# Side-chain choices in a minibinder against an α/β hydrolase domain

The target is an AB hydrolase-1 domain-containing protein from Pseudomonadales, of which the sequence used here may represent a single domain. The binder is a 92-residue miniprotein.

Target sequence: MRPSEWQSRGKTRTINGFRIFTMDEGEPGQETILLIHGFPTASWDWHKIWPALRQAHRVVAMDMLGFGFSEKPASHRYSIHQQADIVEGVVRQLGLDRFHVLAHDYGDTVAQELLARQKLELPLAWFGELPGIGHYPQVEAPDNVARSYLSFLEKVSG

Starting binder: QEPVARLRFRLADVDDVDDDTDNPVLARAIRFVKNLAAILRARGVDLEDDDVEIDVEDPEQGEVVIRLNGRPIHIQFFPGGLAIVTDPPARR

Here is the predicted structure of the unmutated complex.
């Protein structure tokens, strides 16, 4: 698959006044997996595991502000708070009230910010060490990541 | 079936918890709780009444359960990433 094919499957939405590229595939009754990409990449990181996740789940991702096919405001400083605002905006616009999170790299920190905002209601998670560019297992070993993750979901979601 | 490792503490005391352990998955889980506590404190949340339990379920797969006041957070740690299972709100 090429990035242009990826782009054609998604939609650009207005989120908090910014144009944000989103991917949202699946059925409304399926449990939802929200994917949060890392720095300096985009939702494209998920394209290889996407078919496996989609077999039983609605799968939602976005390109965070300043990345991928999303708006890149000039002179803008991107913060964890702002990216969490963007992700929350997508969640609200799509009407997601419950979802599982799969996050990578910088996306782990965004996911933790979201959890902290919801701490009185619901729980959250942490990311591992960031050894560098070669540490993108969803790109490098997509079948292993998908298999391991879906096994985990099955055990805990039951 | 039993957790491979278990650790219990008050969330307010998390900075005293040693995260330099021989169990790398437990170490990641402790750092997770330390970071969460730091975020909550920065937002003015009082942590004094919160209990934490970390159970390492499967260290080879990176699977843990973190219970905050008994409420489970199911986590899988990957190299460079993590997964969280959020509770379905209508279940119970």
């Amino acid at each position: 698959m090429r990035p242009s094919e990826w782009q054609s499957r998604g939609k650009t939405r207005t989120i908090n006044g910014f144009r944000i590229f989103t991917m949202d595939e699946g059925e409304p009754g399926q449990e939802t997996i929200l994917l949060i990409h890392g720095f300096p990449t985009a939702s494209w990181d998920w394209h290889k595991i996407w078919p496996a996740l989609r077999q039983a789940h609605r799968v939602v991702a976005m390109d965070m502000l300043g990345f991928g096919f999303s708006e890149k405001p000039a002179s803008h400083r991107y913060s964890i708070h702002q990216q969490a605002d963007i992700v929350e905006g997508v969640v609200r616009q799509l009407g997601l009230d419950r979802f599982h999170v799969l996050a990578h790299d910088y996306g782990d920190t965004v996911a933790q910010e979201l959890l902290a905002r919801q701490k009185l209601e619901l729980p959250l998670a942490w990311f591992g060490e960031l050894p560098g560019i070669g540490h993108y297992p969803q790109v490098e070993a997509p079948d292993n990541v998908a298999r391991s993750y879906l096994s985990f979901l099955e055990k805990v979601s039951g | 079936q039993e957790p491979v490792a278990r650790l219990r503490f008050r969330l307010a005391d998390v900075d005293d918890v040693d995260d330099d352990t021989d169990n790398p998955v437990l170490a990641r889980a402790i750092r997770f709780v330390k970071n969460l506590a730091a975020i909550l404190r920065a937002r003015g949340v009082d942590l004094e009444d919160d209990d934490v339990e970390i159970d390492v379920e499967d260290p080879e797969q990176g699977e843990v359960v973190i219970r905050l006041n008994g409420r489970p957070i199911h986590i899988q740690f990957f190299p460079g990433g993590l997964a969280i299972v959020t509770d379905p709100p209508a279940r119970r």

The site spans the target's strand from His100 to His104, the helical stretches from Asp108 to Glu121 and from Ser148 to Val156, and nearby loops. All structures and effects on binding described here are computational predictions, not measurements. Each variant is compared with its parent, the best design up to that point. The starting binder has no reliably modelled position on the target.

## The binder's loops, helix and strands

Val45→Leu/Pro88→Gln, placed in the starting design, seems inconsequential for predicted binding. Both positions lie in binder loops. In the variant's model, Leu45 rests against the target's Leu120 and Gln88 only grazes its Gln118. These contacts apparently add too little to matter, and the parent is retained.

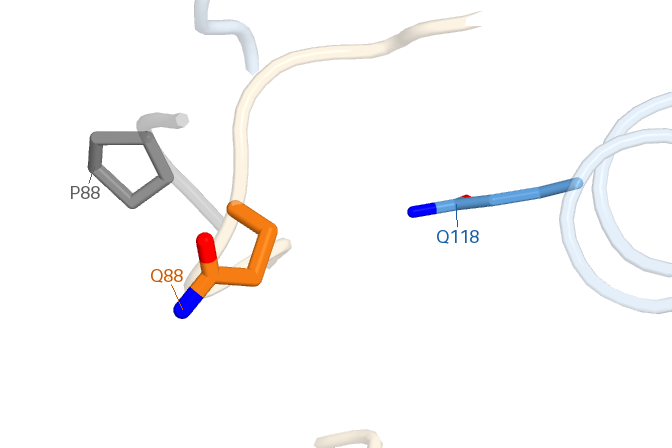
Pro88→Gln near the target's Gln118, with the old binder overlaid on the new pose; in the close-ups the old side chain is gray, the new one orange and target residues blue. Dashes in these pictures mark polar contacts in a single prediction; the discussion ignores those that don't recur across predictions.

The Ile73→Phe variant is predicted to bind about as well as the parent. It puts an aromatic ring in place of a branched side chain on the binder's fourth strand, but neither design docks convincingly, so there are no contacts to interpret.

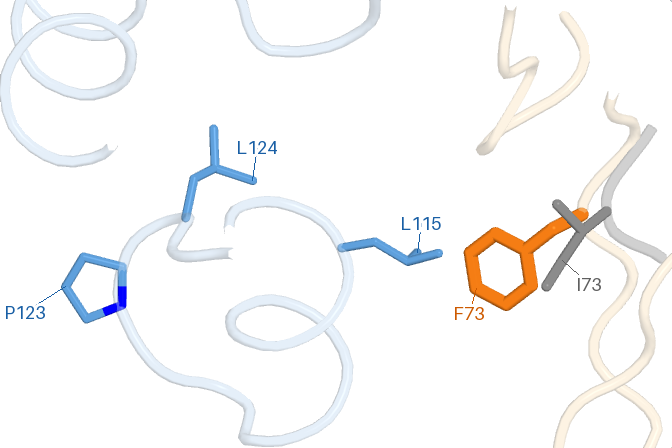
Ile73→Phe with the target's Leu115, Pro123 and Leu124.

For Leu36→Trp, the prediction is no change in binding. The indole offers more nonpolar surface on the binder's helix, yet the placement of the binder remains uncertain.

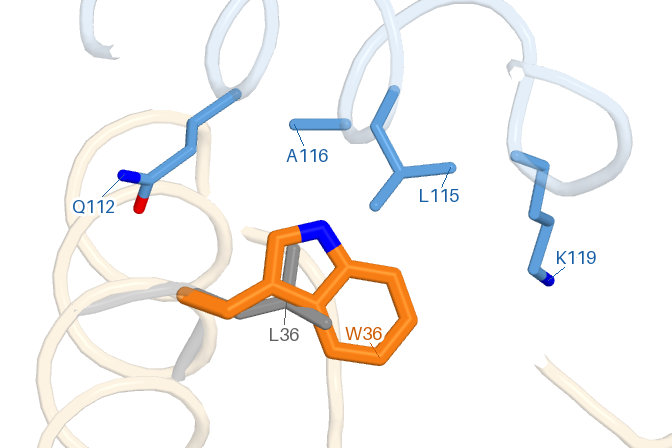
Leu36→Trp with the target's Gln112, Leu115, Ala116 and Lys119.

The Phe77→Tyr variant is expected to keep the parent's affinity. It adds a hydroxyl to a ring on the fourth strand, and no dependable binding mode emerges.

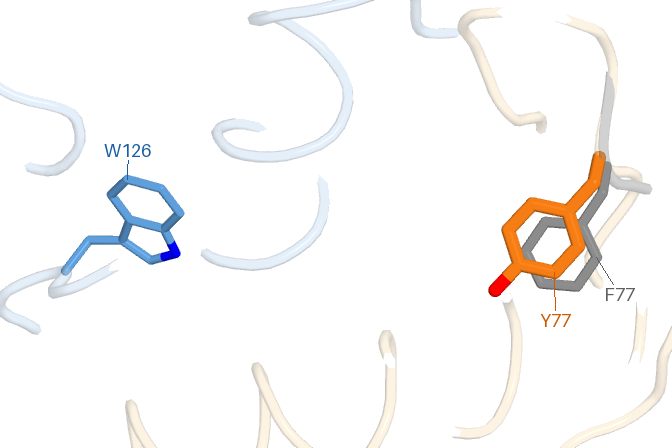
Phe77→Tyr with the target's Trp126.

Leu82→Ile, on the fifth strand, appears to make no difference to computed binding. It only moves the branch point of the side chain, and the complex stays poorly defined. None of these mutations is kept, although a neutral result without a settled pose says little about what a position tolerates in a formed interface.

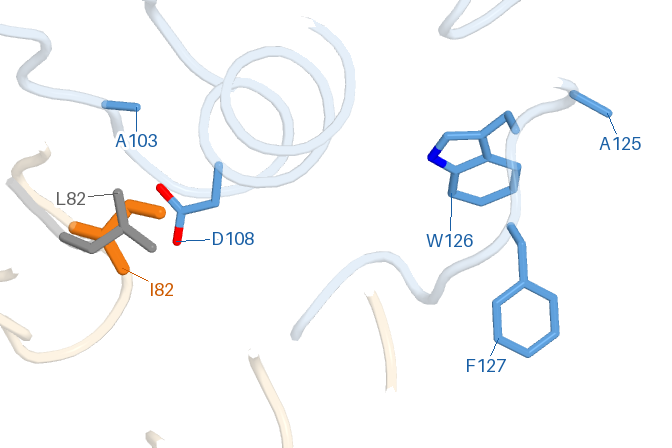
Leu82→Ile with the target's Ala103, Asp108, Ala125, Trp126 and Phe127.

## Around the target's His100 strand and Leu120

The Pro88→Trp variant is predicted to bind the target better. Whereas the proline had no defined partners, the tryptophan donates a hydrogen bond to the backbone of the target's Phe99 and packs against Phe99, Val101, Leu114, Leu115 and Gln118. An indole combines a broad hydrophobic face with an NH donor, which plausibly lets it anchor the loop where glutamine, tried alongside Leu45, did not. This variant becomes the parent.

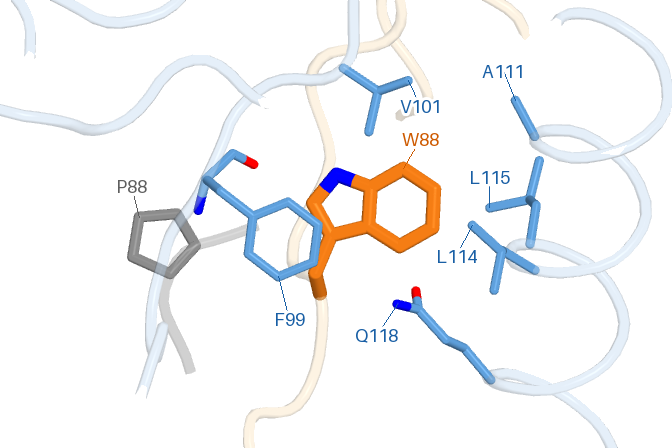
Pro88→Trp with the target's Phe99, Val101, Ala111, Leu114, Leu115 and Gln118, the old binder overlaid on the new pose.

For Glu57→Met/Val85→Thr, the prediction is enhanced binding. Position 57, on the second strand, has no persistent target contact in either form. On the fifth strand, Val85 lies against the target's His100, Phe152 and Val156. Threonine, similar in shape, gives up Phe152 but keeps the other contacts and hydrogen-bonds to His100.

The binder also shifts. Its Leu40 reaches the target's Lys119, its Trp88 leaves Val101 and Leu114, and its Arg91 approaches the like-charged Arg92 of the target. The new hydrogen bond is an attractive explanation, but neither mutation is tested alone. Both are carried forward.

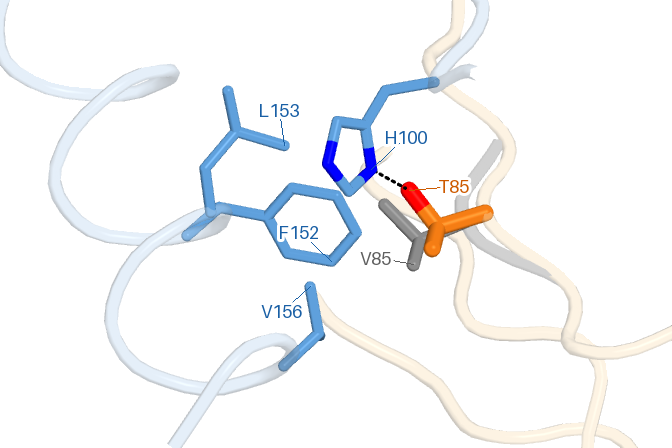
Val85→Thr with the target's His100, Phe152, Leu153 and Val156.

The Val45→Ala variant is expected to gain a great deal of affinity. Valine in this loop packs against the target's Leu120, whereas alanine scarcely reaches it. The new contacts form elsewhere: the binder's Leu36 and Ile84 meet the target's Leu115, and its Ile39 meets Glu113, although its Phe78 loses Tyr149. A smaller residue may allow the binder's helix to seat more closely, a reading compatible with the earlier lack of benefit from leucine here. Ala45 joins the parent.

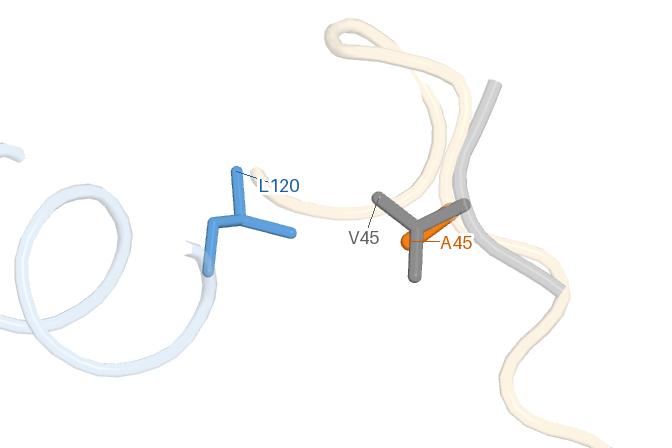
Val45→Ala beside the target's Leu120, the old binder overlaid on the new pose.

## The binder's sheet and its flanking loops

Thr21→Val/Glu63→Phe seems strongly unfavorable to predicted binding. Loop position 21 makes no lasting contact before or after. Glu63, on the third strand, packs against the target's Phe152 and Lys155 and forms a salt bridge with the lysine. Phenylalanine preserves the packing but cannot pair with the charge.

The pose moves, restoring contacts of the binder's Trp88 with the target's Phe99 and Val101. Meanwhile the binder's Ile39, Asn69 and Arg71 separate from Glu113, Phe127 and Trp126, respectively. The lost salt bridge is a likely cause, though this pair alone cannot establish it, and both mutations are dropped.

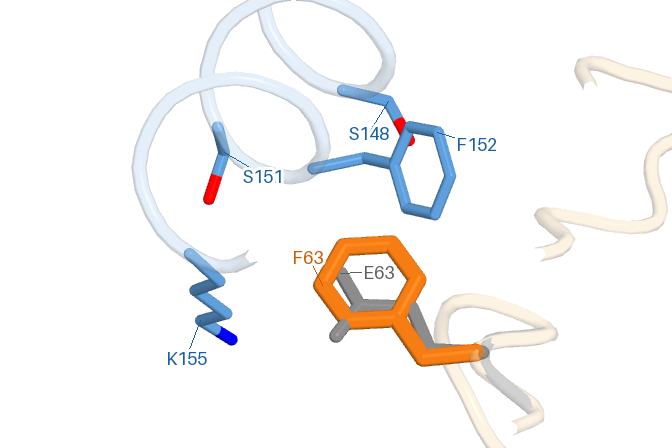
Glu63→Phe with the target's Ser148, Ser151, Phe152 and Lys155, the old binder overlaid on the new pose.

The Leu68→Trp variant is predicted to bind far worse. Leucine on the third strand lies against the target's Lys119, whose long aliphatic stem suits a nonpolar partner. Tryptophan makes only a glancing contact, and the displaced binder again loses its packing on Glu113, Trp126 and Phe127. The ring is probably too bulky for this position, so leucine stays.

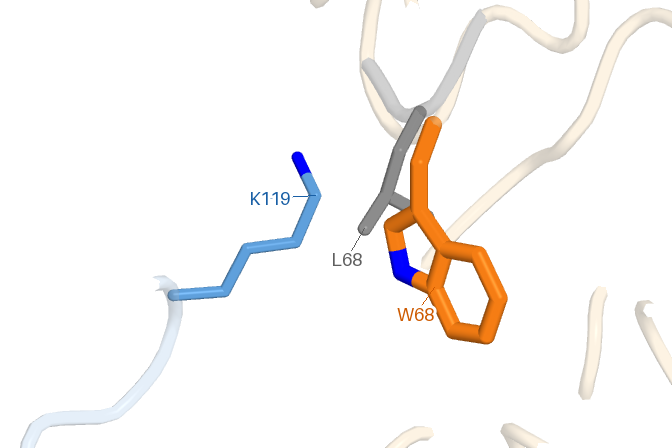
Leu68→Trp beside the target's Lys119, the old binder overlaid on the new pose.

For Asp51→Glu/Phe78→Trp, the prediction is sharply reduced binding. On the second strand, lengthening Asp51 forfeits its contact with the target's Leu130. On the fourth, Trp78 retains the phenylalanine's contact with the target's Leu102 and adds Pro137. In the shifted pose, the binder's Arg43 hydrogen-bonds to the target's His81 and escapes the like charge of Arg117, but packing on Trp126 and Phe127 is lost. Either enlargement could be responsible, and neither is kept.

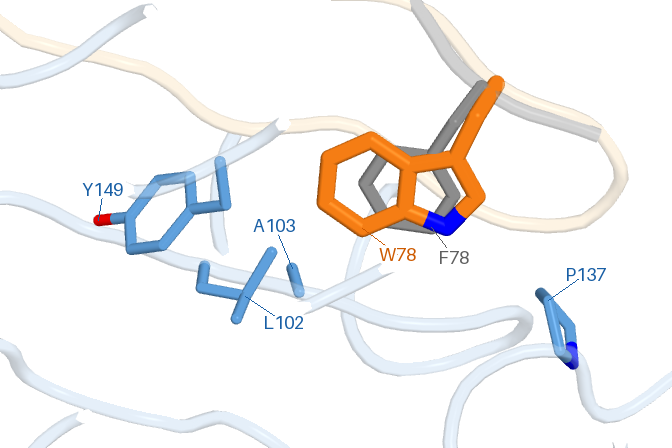
Phe78→Trp with the target's Leu102, Ala103, Pro137 and Tyr149, the old binder overlaid on the new pose.

The Gln61→Glu variant is expected to match the parent's affinity. Either residue in this loop hydrogen-bonds to the target's Ser148. Glutamate brings a negative charge near the target's Asp143, while the binder's Phe78 picks up Val145 and Tyr149. Repulsion and added packing may cancel, and the parent keeps its glutamine.

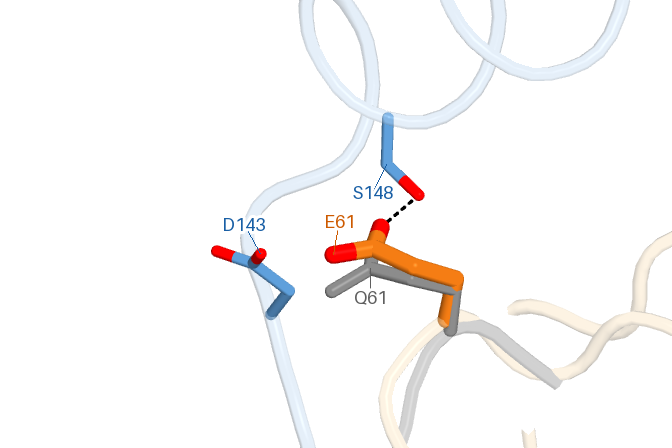
Gln61→Glu with the target's Asp143 and Ser148.

Pro24→Leu/Ala83→Phe appears highly detrimental to computed binding. Position 24, in the helix, has no stable contact in either design. On the fifth strand, Ala83 touches the target's Tyr149, whereas phenylalanine also reaches His100, Val101, Leu102, Phe152 and Leu153.

This wider contact comes with a changed pose. The binder's Phe78 and Trp88 gain packing, but its Ile84 leaves the target's Leu115, and the Trp126 and Phe127 contacts disappear. The ring may wedge the partners out of alignment, although an effect of replacing the proline cannot be excluded. The pair is discarded.

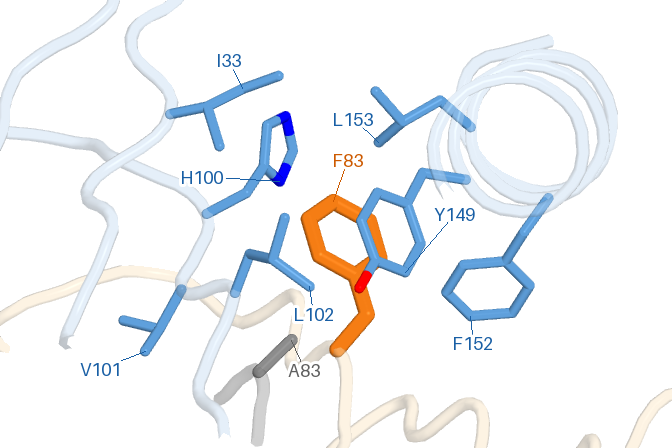
Ala83→Phe with the target's Ile33, His100, Val101, Leu102, Tyr149, Phe152 and Leu153.

The Gln61→Glu/Glu63→Phe variant is predicted to bind much worse. Glu61 keeps the hydrogen bond to the target's Ser148, and Phe63 again packs on Phe152 and Lys155 without a salt bridge. As the binder moves, its Trp88 loses a backbone hydrogen bond to the target's Gln118 and its Pro89 leaves Trp126. Because Gln61→Glu alone is neutral, this comparison implicates Glu63→Phe and suggests that packing cannot substitute for the charge pair. The parent is unchanged.

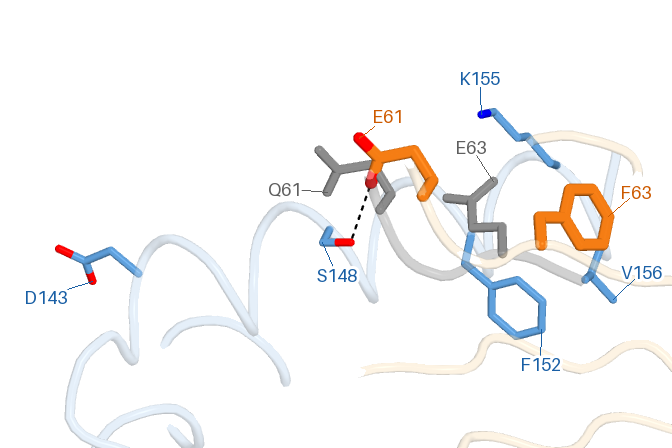
Gln61→Glu/Glu63→Phe with the target's Asp143, Ser148, Phe152, Lys155 and Val156.

## The target's Leu115 and the binder's tail

For Ile73→Met, the prediction is a large loss of binding, and isoleucine is retained. Both side chains contact the target's Leu115, so the local contacts do not explain the result. The pose shifts, however, taking the binder's Leu36 off Leu115 and its Asn69 and Arg71 off Phe127 and Trp126. A β-branched residue may brace this strand better than flexible methionine. The earlier neutral result with phenylalanine comes from a binder with no defined pose to lose.

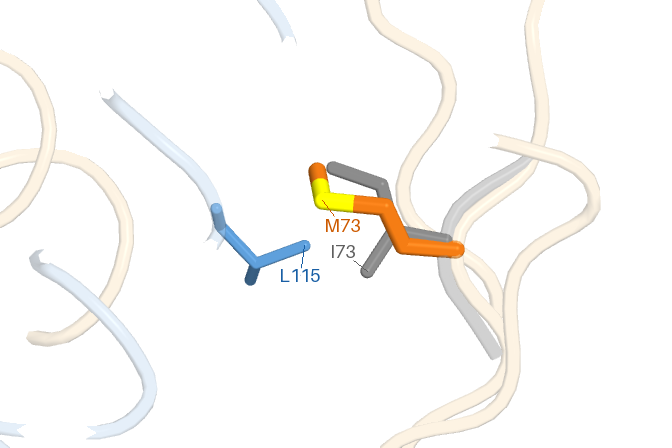
Ile73→Met beside the target's Leu115, the old binder overlaid on the new pose.

The Arg92→Gly variant is expected to lose much of the parent's affinity. The binder's C-terminal arginine hydrogen-bonds through its backbone to the target's own Arg92, while glycine merely brushes the target's Glu121. The binder shifts, losing its packing on Trp126 and Phe127 and the contact between its Trp88 and the target's Leu122. Since glycine could in principle make the same backbone bond, its greater flexibility may be what unsettles the tail. Arginine stays.

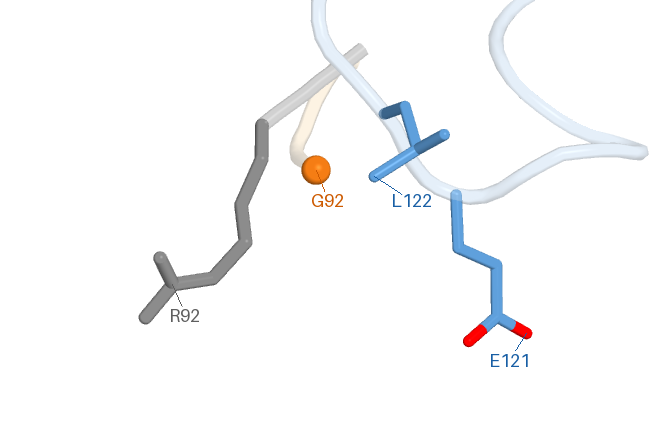
Arg92→Gly with the target's Glu121 and Leu122.

## The assembled interface

The best design carries Val45→Ala/Glu57→Met/Val85→Thr/Pro88→Trp. It is predicted to bind far better than the starting binder, with a confidently modelled interface.

Final binder: QEPVARLRFRLADVDDVDDDTDNPVLARAIRFVKNLAAILRARGADLEDDDVEIDVMDPEQGEVVIRLNGRPIHIQFFPGGLAITTDWPARR

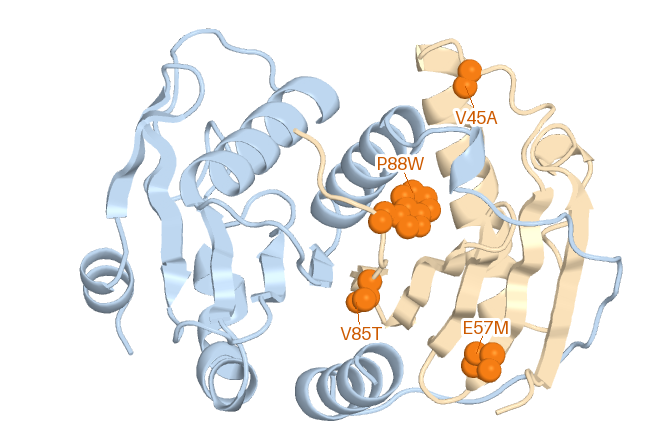
The final complex, with the target pale blue, the binder pale orange and side chains that differ from the start as orange spheres.

The predictions favor a binder whose fifth strand pairs with the target's strand, with backbone hydrogen bonds from binder residues 80, 82 and 84 to Asp105, Ala103 and Val101. Hydrophobic binder side chains, namely Phe32, Leu36, Ile73, Ile84 and Trp88, gather around the target's Leu115. Position 88 suits a large aromatic residue, which finally rests on Leu115, Gln118, Lys119 and Leu122, and position 45 suits a small one.

Among polar contacts, the models favor an acid at binder position 63 facing the target's Lys155, and they accept either glutamine or glutamate at 61 opposite Ser148. Threonine at 85 complements the target's His100, though its benefit is not separated from that of Met57. Further salt bridges, untested by mutation, link the binder's Arg43, Asp50, Asp58 and Arg91 to the target.

The predictions disfavor tryptophan at binder position 68, methionine at 73, phenylalanine at 63 and glycine at 92. Larger residues at 51, 78 and 83 are also suspect, though tested only in pairs. Every large predicted loss involves a shifted pose, and nearly all strip the binder's Asn69 and Arg71 from the target's Phe127 and Trp126. The models thus favor side chains that preserve the fit of the whole interface over those that add local contact at its expense.